Client: My target is an NC domain protein from Gammaproteobacteria: MGIIKSFIDNVFRDRVTPVIGSVLYCDLTGRLTSHSGIYIGNNHIIHLNGRGIVERVTPDEFIDGTTAMSIYVSCNGTTPVGCKKAANRAKQMLGKTRDYNMLFDNCHQFVAGCLTGDFEYNASNFLWILEMKTENYTGSNTWRVWDR

The starting design is a 94-residue minibinder: NKKEEILERIKKFFMDSDDLDEDVKKIAKDIFELSGQSKGNPDALTIFKSLSLPVLQQLKKALEKRANSTDDEDERKIAKNFVAFLEELIAKKQ

Structure prediction before any mutation:
Amino acid sequence: MGIIKSFIDNVFRDRVTPVIGSVLYCDLTGRLTSHSGIYIGNNHIIHLNGRGIVERVTPDEFIDGTTAMSIYVSCNGTTPVGCKKAANRAKQMLGKTRDYNMLFDNCHQFVAGCLTGDFEYNASNFLWILEMKTENYTGSNTWRVWDR
Amino acid sequence: NKKEEILERIKKFFMDSDDLDEDVKKIAKDIFELSGQSKGNPDALTIFKSLSLPVLQQLKKALEKRANSTDDEDERKIAKNFVAFLEELIAKKQ
């Protein structure tokens, strides 16, 4: 049931290319597990990695070691959207370390901090919390697959 | 995994609550079942956005009660983050 729905969604959704400050996510294996980052242009993403380091990666590196087939991009309809301030904050955080904990989705907390400017109080334990912050700061209303 | 265990405990707390109307319990059950999906499906946020203020306020009160009664610090933090999410959603509907 869920596999068929996911396949249909991937086939019938328009594909996009992210813009600077787009929020990106991919699904990891396991319940309530996903991974997110901020697109900064030039085929690069900034994310908090599993070792707790804020790093710059390519899309292949972003999904490395996962079962993800797709990277989803924040969009308003068919138009990718982003927050330039979030991309700038992500760049300022490069090389810094933060606690990494899959229980609290620290990768999503990092992205929400980039969006809001508040890295201390924003704890996104679930993808839908990050989705709400993304709507608020980019004007997104949907997610579409990156045409890589 | 521990997050799934914590969410099941919160779900059970809701189902056993005397403070939630039965139709609110059914809504909570459906939301927790959707929340367990790993596919990044936006349906959960859409469902939360469709809930009336009284339903959101009942869910928030129950989560606050669980956050104050649990002795598991990880569960308390997850419940408090969920409360903060509901508070933001409630504020947008007012």

Where does it sit?

Consultant: It covers a largely hydrophobic target surface, where loop residues Leu32, Leu103, Phe104 and Phe126 adjoin a helix bearing Trp128, Ile129 and Met132. Binder helices 1, 3 and 5 supply most contacts. All structures and binding outcomes here are computed, not measured. Each mutant alters the incumbent, the best binder so far.

Client: My colleague expects Lys77 to Asn with Phe82 to His to weaken binding. Is that so?

Consultant: No, predicted binding is far stronger, and this becomes the incumbent. In helix 5, Asn77 gives up lysine's contact with target Phe104. Where Phe82 simply rests against target Trp128, His82 hydrogen-bonds to it and also reaches Phe126 and Ile129. A polar ring may suit this spot, though neither mutation is tested alone.

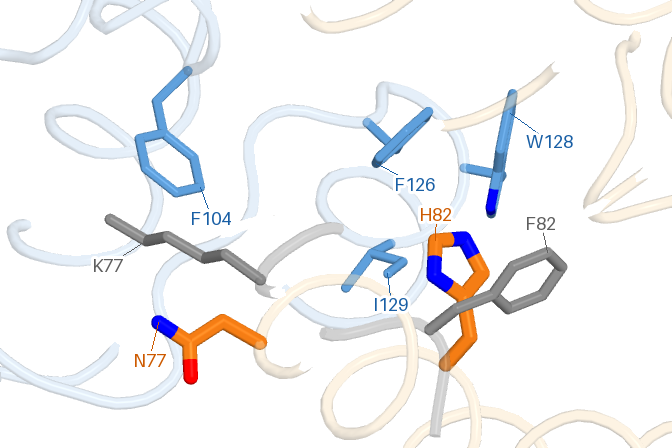
Phe82 to His and Lys77 to Asn near target Phe104, Phe126 and Trp128, with old side chains gray, new ones orange and target residues blue. Only one of the repeated predictions is pictured each time, with dashes for its possible hydrogen bonds; the description keeps to bonds found in a majority of the models.

Client: In a word or two, what follows from Lys3 to Arg with Lys49 to Leu?

Consultant: Steep decline, as predicted. Lys3 in helix 1 forms a salt bridge with target Asp105, and Lys49 in helix 3 forms one with target Glu135. Leucine cannot pair charges, and arginine's broader tip may fit poorly, but the mutant has no reliable placement to inspect.

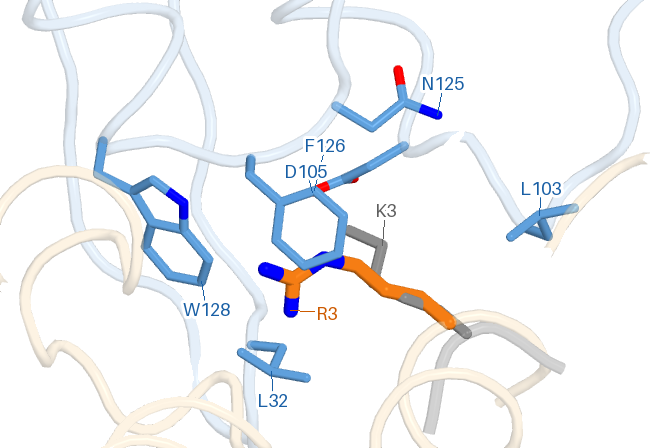
Lys3 to Arg, overlaid on the earlier pose, near target Leu32, Asp105 and Phe126.

Client: Would Gln37 to Asn with Asn81 to Gln disrupt binding?

Consultant: No, modelled binding improves, and both carry forward. Loop position 37 makes no lasting contact either way. Asn81 only grazes the target, whereas Gln81 lies against target Ala123 and Asn125 and hydrogen-bonds to the latter, including its backbone. The extra methylene probably brings the amide within reach.

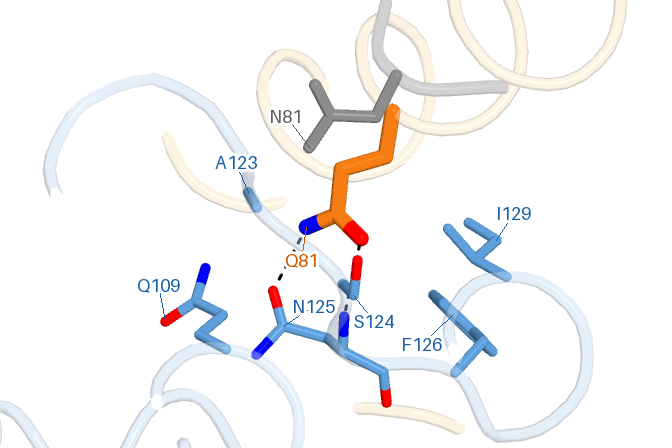
Asn81 to Gln beside target Ala123, Asn125 and Phe126.

Client: Does Asn1 to Phe with Lys92 to Arg improve on the incumbent?

Consultant: No, predicted binding declines. Position 1 trades glancing contacts with target Arg31 and Thr33 for one with Leu103. Arg92 keeps lysine's salt bridge to target Glu135 and hydrogen bond to Asn136. The binder shifts, but these contacts don't explain the loss.

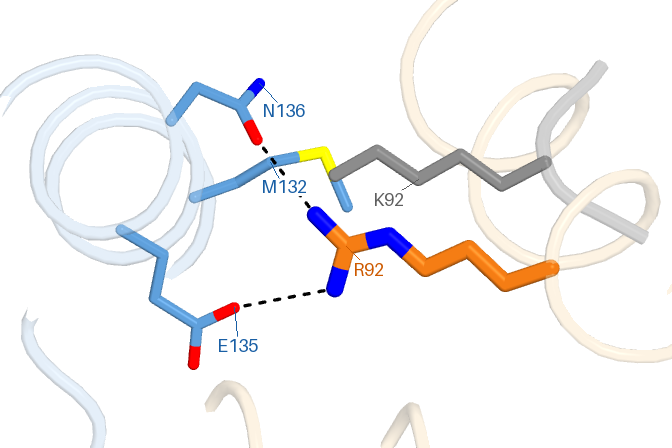
Lys92 to Arg near target Glu135 and Asn136.

Client: Is Phe48 to Met with Phe85 to His favourable or unfavourable?

Consultant: Strongly unfavourable in the prediction, with no dependable docking position. Both phenylalanines lean on target Trp128, and Phe85 also covers Ile129 and Met132. Losing one ring and making the other polar plausibly spoils this hydrophobic cluster.

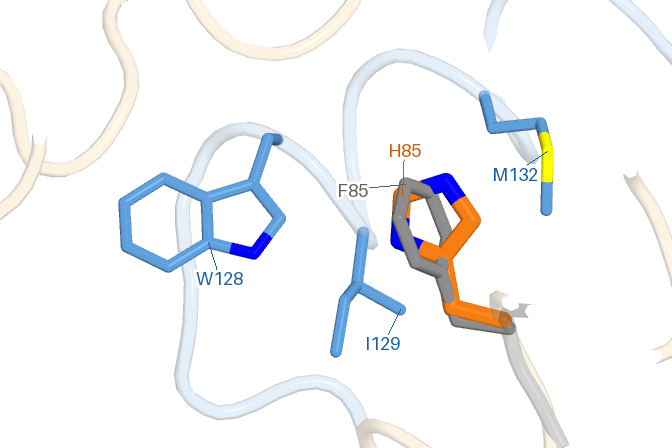
Phe85 to His, overlaid on the earlier pose, by target Trp128, Ile129 and Met132.

Client: Do Asn41 to Ala, His82 to Phe and Phe85 to Ala together reduce affinity?

Consultant: No, predicted affinity is about steady, so the incumbent stays. Position 82 loses its hydrogen bond, but the binder shifts: Ala41 meets target Leu127 and Trp128, binder Ser35 hydrogen-bonds to that tryptophan, and Ala85 keeps phenylalanine's partners. Gains may offset losses, and neither His82 nor Phe85 looks indispensable.

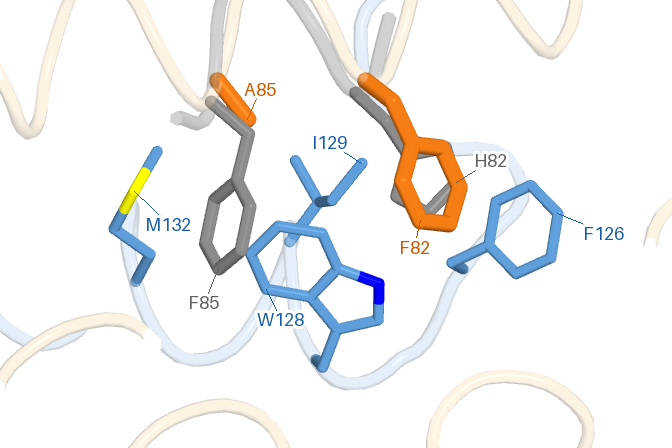
Phe85 to Ala and His82 to Phe near target Phe126, Trp128 and Met132.

Client: Is my colleague right that Asn41 to Ala with Ala84 to Asn binds more poorly?

Consultant: No, computed binding is comparable, and neither is kept. Position 41 loses its faint touch on target Tyr25, and position 84 has no lasting contact before or after. The binder shifts and gains contacts elsewhere, without evident benefit.

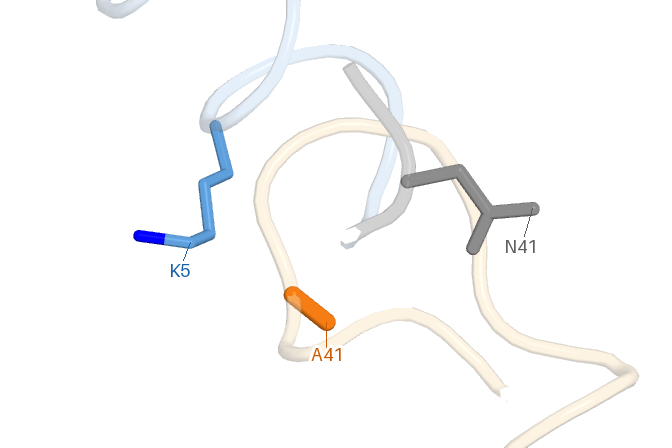
Asn41 to Ala near target Lys5, with the old binder overlaid on the new pose.

Client: Briefly, what comes of Asn41 to Ala, Pro42 to Ser and Ala44 to Val?

Consultant: Predicted improvement, giving a new incumbent. In helix 3, Ala41 settles against target Leu127. Ser42 brushes target Tyr25, Leu127, Glu131 and Trp143, where proline has no lasting contact, and Val44 keeps alanine's contact with Trp128. Ala41 brings no gain in the earlier combinations, so its neighbours probably contribute, perhaps by seating the helix better.

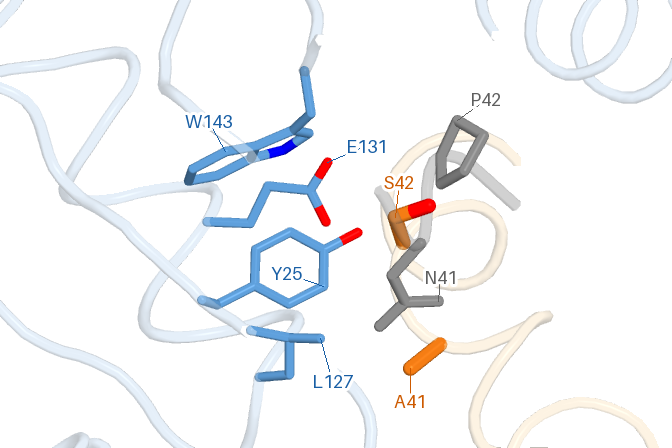
Asn41 to Ala and Pro42 to Ser near target Tyr25, Leu127 and Trp143, with the old binder overlaid on the new pose.

Client: Would Lys3 to Met with Glu4 to Leu disrupt binding?

Consultant: Yes, modelled binding weakens. Met3 still touches target Leu103 and Phe126, but loses lysine's contacts with Phe104 and Leu32, including a hydrogen bond to the Leu32 backbone. Leu4 loses glutamate's salt bridge to target Arg31. Hydrophobic bulk apparently cannot replace these polar links.

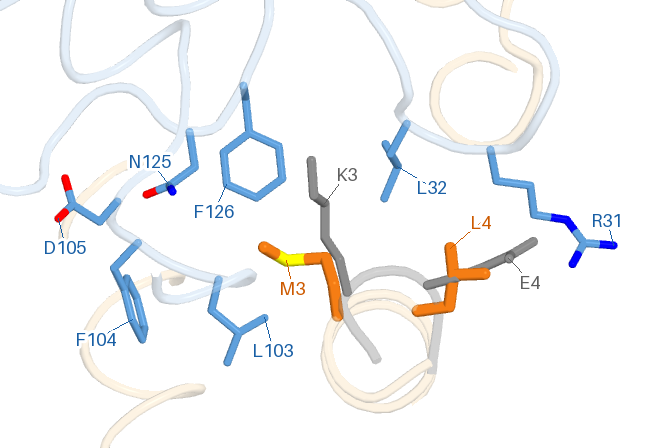
Lys3 to Met and Glu4 to Leu near target Arg31, Leu32 and Leu103.

Client: Do Gly36 to Leu, Ala41 to Val and Glu88 to Phe together beat the incumbent?

Consultant: No, predicted binding falls sharply, and the binder moves. Leu36 loses glycine's light contact with target Arg31 and Leu32, and Val41 leaves target Leu127. Phe88 still meets target Met132 but cannot make glutamate's hydrogen bond to Asn136. Added bulk and lost polarity could both matter.

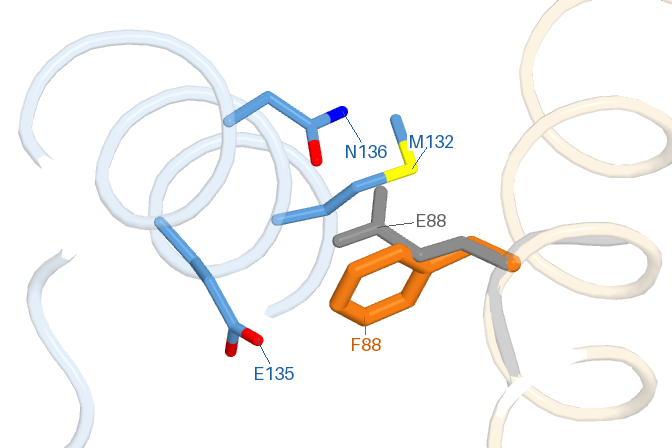
Glu88 to Phe near target Met132 and Asn136, with the old binder overlaid on the new pose.

Client: Is Asp43 to Tyr with Gln81 to Val favourable or unfavourable?

Consultant: Unfavourable, by prediction. Tyr43 reaches target Phe7, where aspartate has no lasting contact. Val81 touches target Ala123 and Ile129 but forfeits glutamine's hydrogen bonds to Asn125, which likely outweighs that gain.

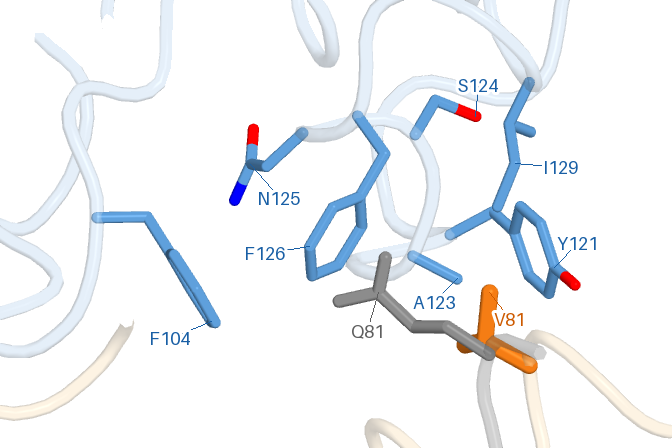
Gln81 to Val near target Ala123, Asn125 and Ile129.

Client: Does Glu8 to Gln with Gln81 to Leu reduce affinity?

Consultant: Yes, expected affinity drops steeply. Position 8 makes no lasting contact in either form. Leu81 nestles against target Ser124, Phe126 and Ile129 but has no polar group for Asn125. Binder Glu4 also loses its packing against target Arg31.

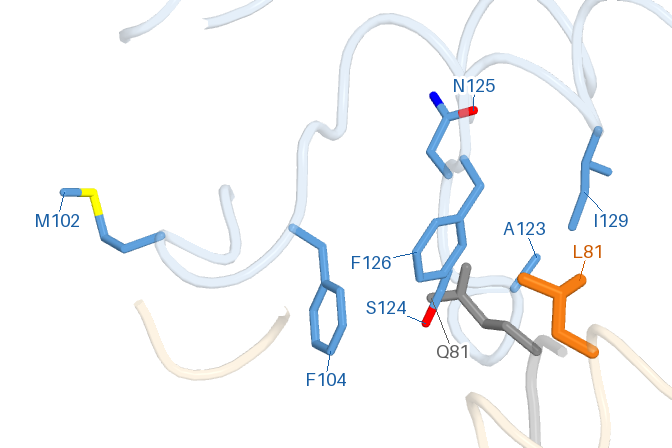
Gln81 to Leu near target Ser124, Asn125 and Phe126.

Client: My colleague thinks Glu4 to Asp with Gln81 to Ile binds more poorly. Do you agree?

Consultant: Yes, it is predicted to be weaker. Asp4 keeps the charge but loses the salt bridge to target Arg31, presumably being too short. Of glutamine's partners, Ile81 retains only target Ala123. Every hydrophobic replacement at 81 accompanies a decline, though always alongside another mutation.

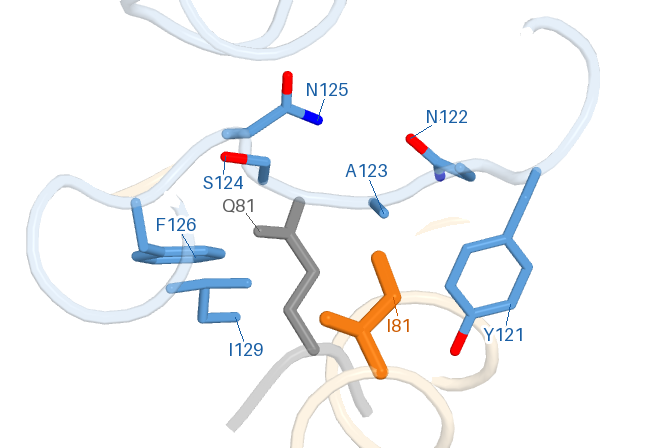
Gln81 to Ile near target Ala123, Asn125 and Phe126.

Client: In short, what follows from Lys3 to Arg with Ala41 to Met?

Consultant: A large predicted decline. Arg3 keeps only target Leu103, losing Leu32, Phe104 and Phe126, and binder Gln81 loses its bond to the target Asn125 backbone. Met41 adds target Tyr25 and Trp143 to alanine's Leu127 contact, yet the pair fares badly. Arginine may simply not fit lysine's niche.

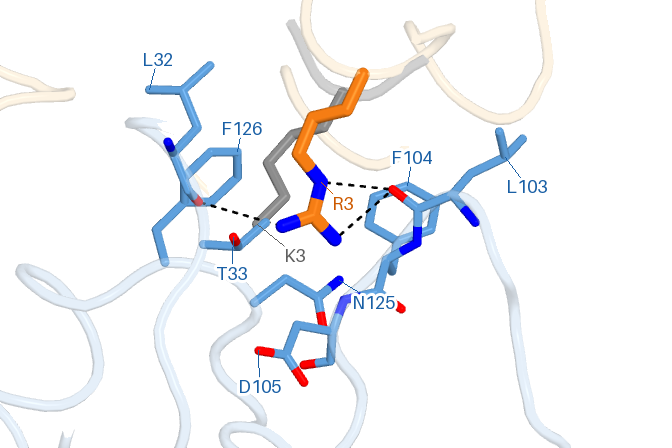
Lys3 to Arg near target Leu32, Leu103 and Phe126.

Client: Would Lys2 to Arg, Ala41 to Glu and Asp74 to Glu together disrupt binding?

Consultant: Yes, severely in the prediction. Positions 2 and 74 both keep touching target Leu103. Glu41 moves from target Leu127 to Trp128, placing a charge against hydrophobic surface, a plausible cost. Binder Lys3 also lets go of target Leu32.

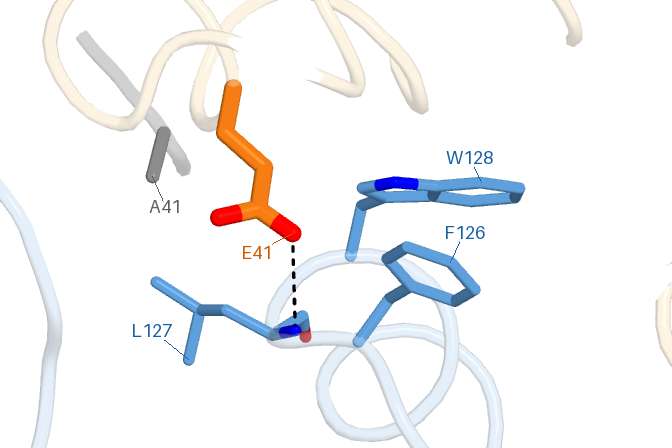
Ala41 to Glu near target Phe126, Leu127 and Trp128.

Client: Which design is best overall?

Consultant: The one carrying Gln37 to Asn, Asn41 to Ala, Pro42 to Ser, Ala44 to Val, Lys77 to Asn, Asn81 to Gln and Phe82 to His. It has a confidently modelled interface and is predicted to bind far better than the start: NKKEEILERIKKFFMDSDDLDEDVKKIAKDIFELSGNSKGASDVLTIFKSLSLPVLQQLKKALEKRANSTDDEDERNIAKQHVAFLEELIAKKQ

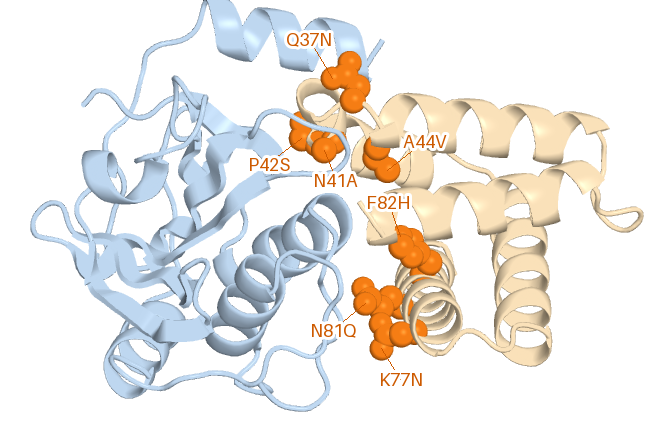
The final complex, with the target pale blue, the binder pale orange and side chains that differ from the start as orange spheres.

Client: What does this target want from a binder?

Consultant: The predictions favour hydrophobic cover with precisely placed polar groups. Binder Val44, Leu45, Phe85 and Leu89 cover the target helix around Trp128 and Met132, while Leu7 and Ile78 meet target Phe126. Binder His82 adds a hydrogen bond to Trp128, though phenylalanine there is tolerated in one combination.

Among the binder's polar positions, they favour glutamine at 81 for target Asn125, lysine at 3 for the target Leu32 backbone, and glutamate at 4 for target Arg31. Binder Lys49, Glu88 and Lys92 serve target Glu135 and Asn136. Position 41 does best with small alanine, alongside Ser42 and Val44.

They disfavour arginine or methionine at 3, a shortened or hydrophobic residue at 4, hydrophobic replacements at 81 or 88, bulkier or charged substitutes for Ala41, and methionine at 48 paired with histidine at 85. Because every mutant combines mutations, each single-position preference remains an inference.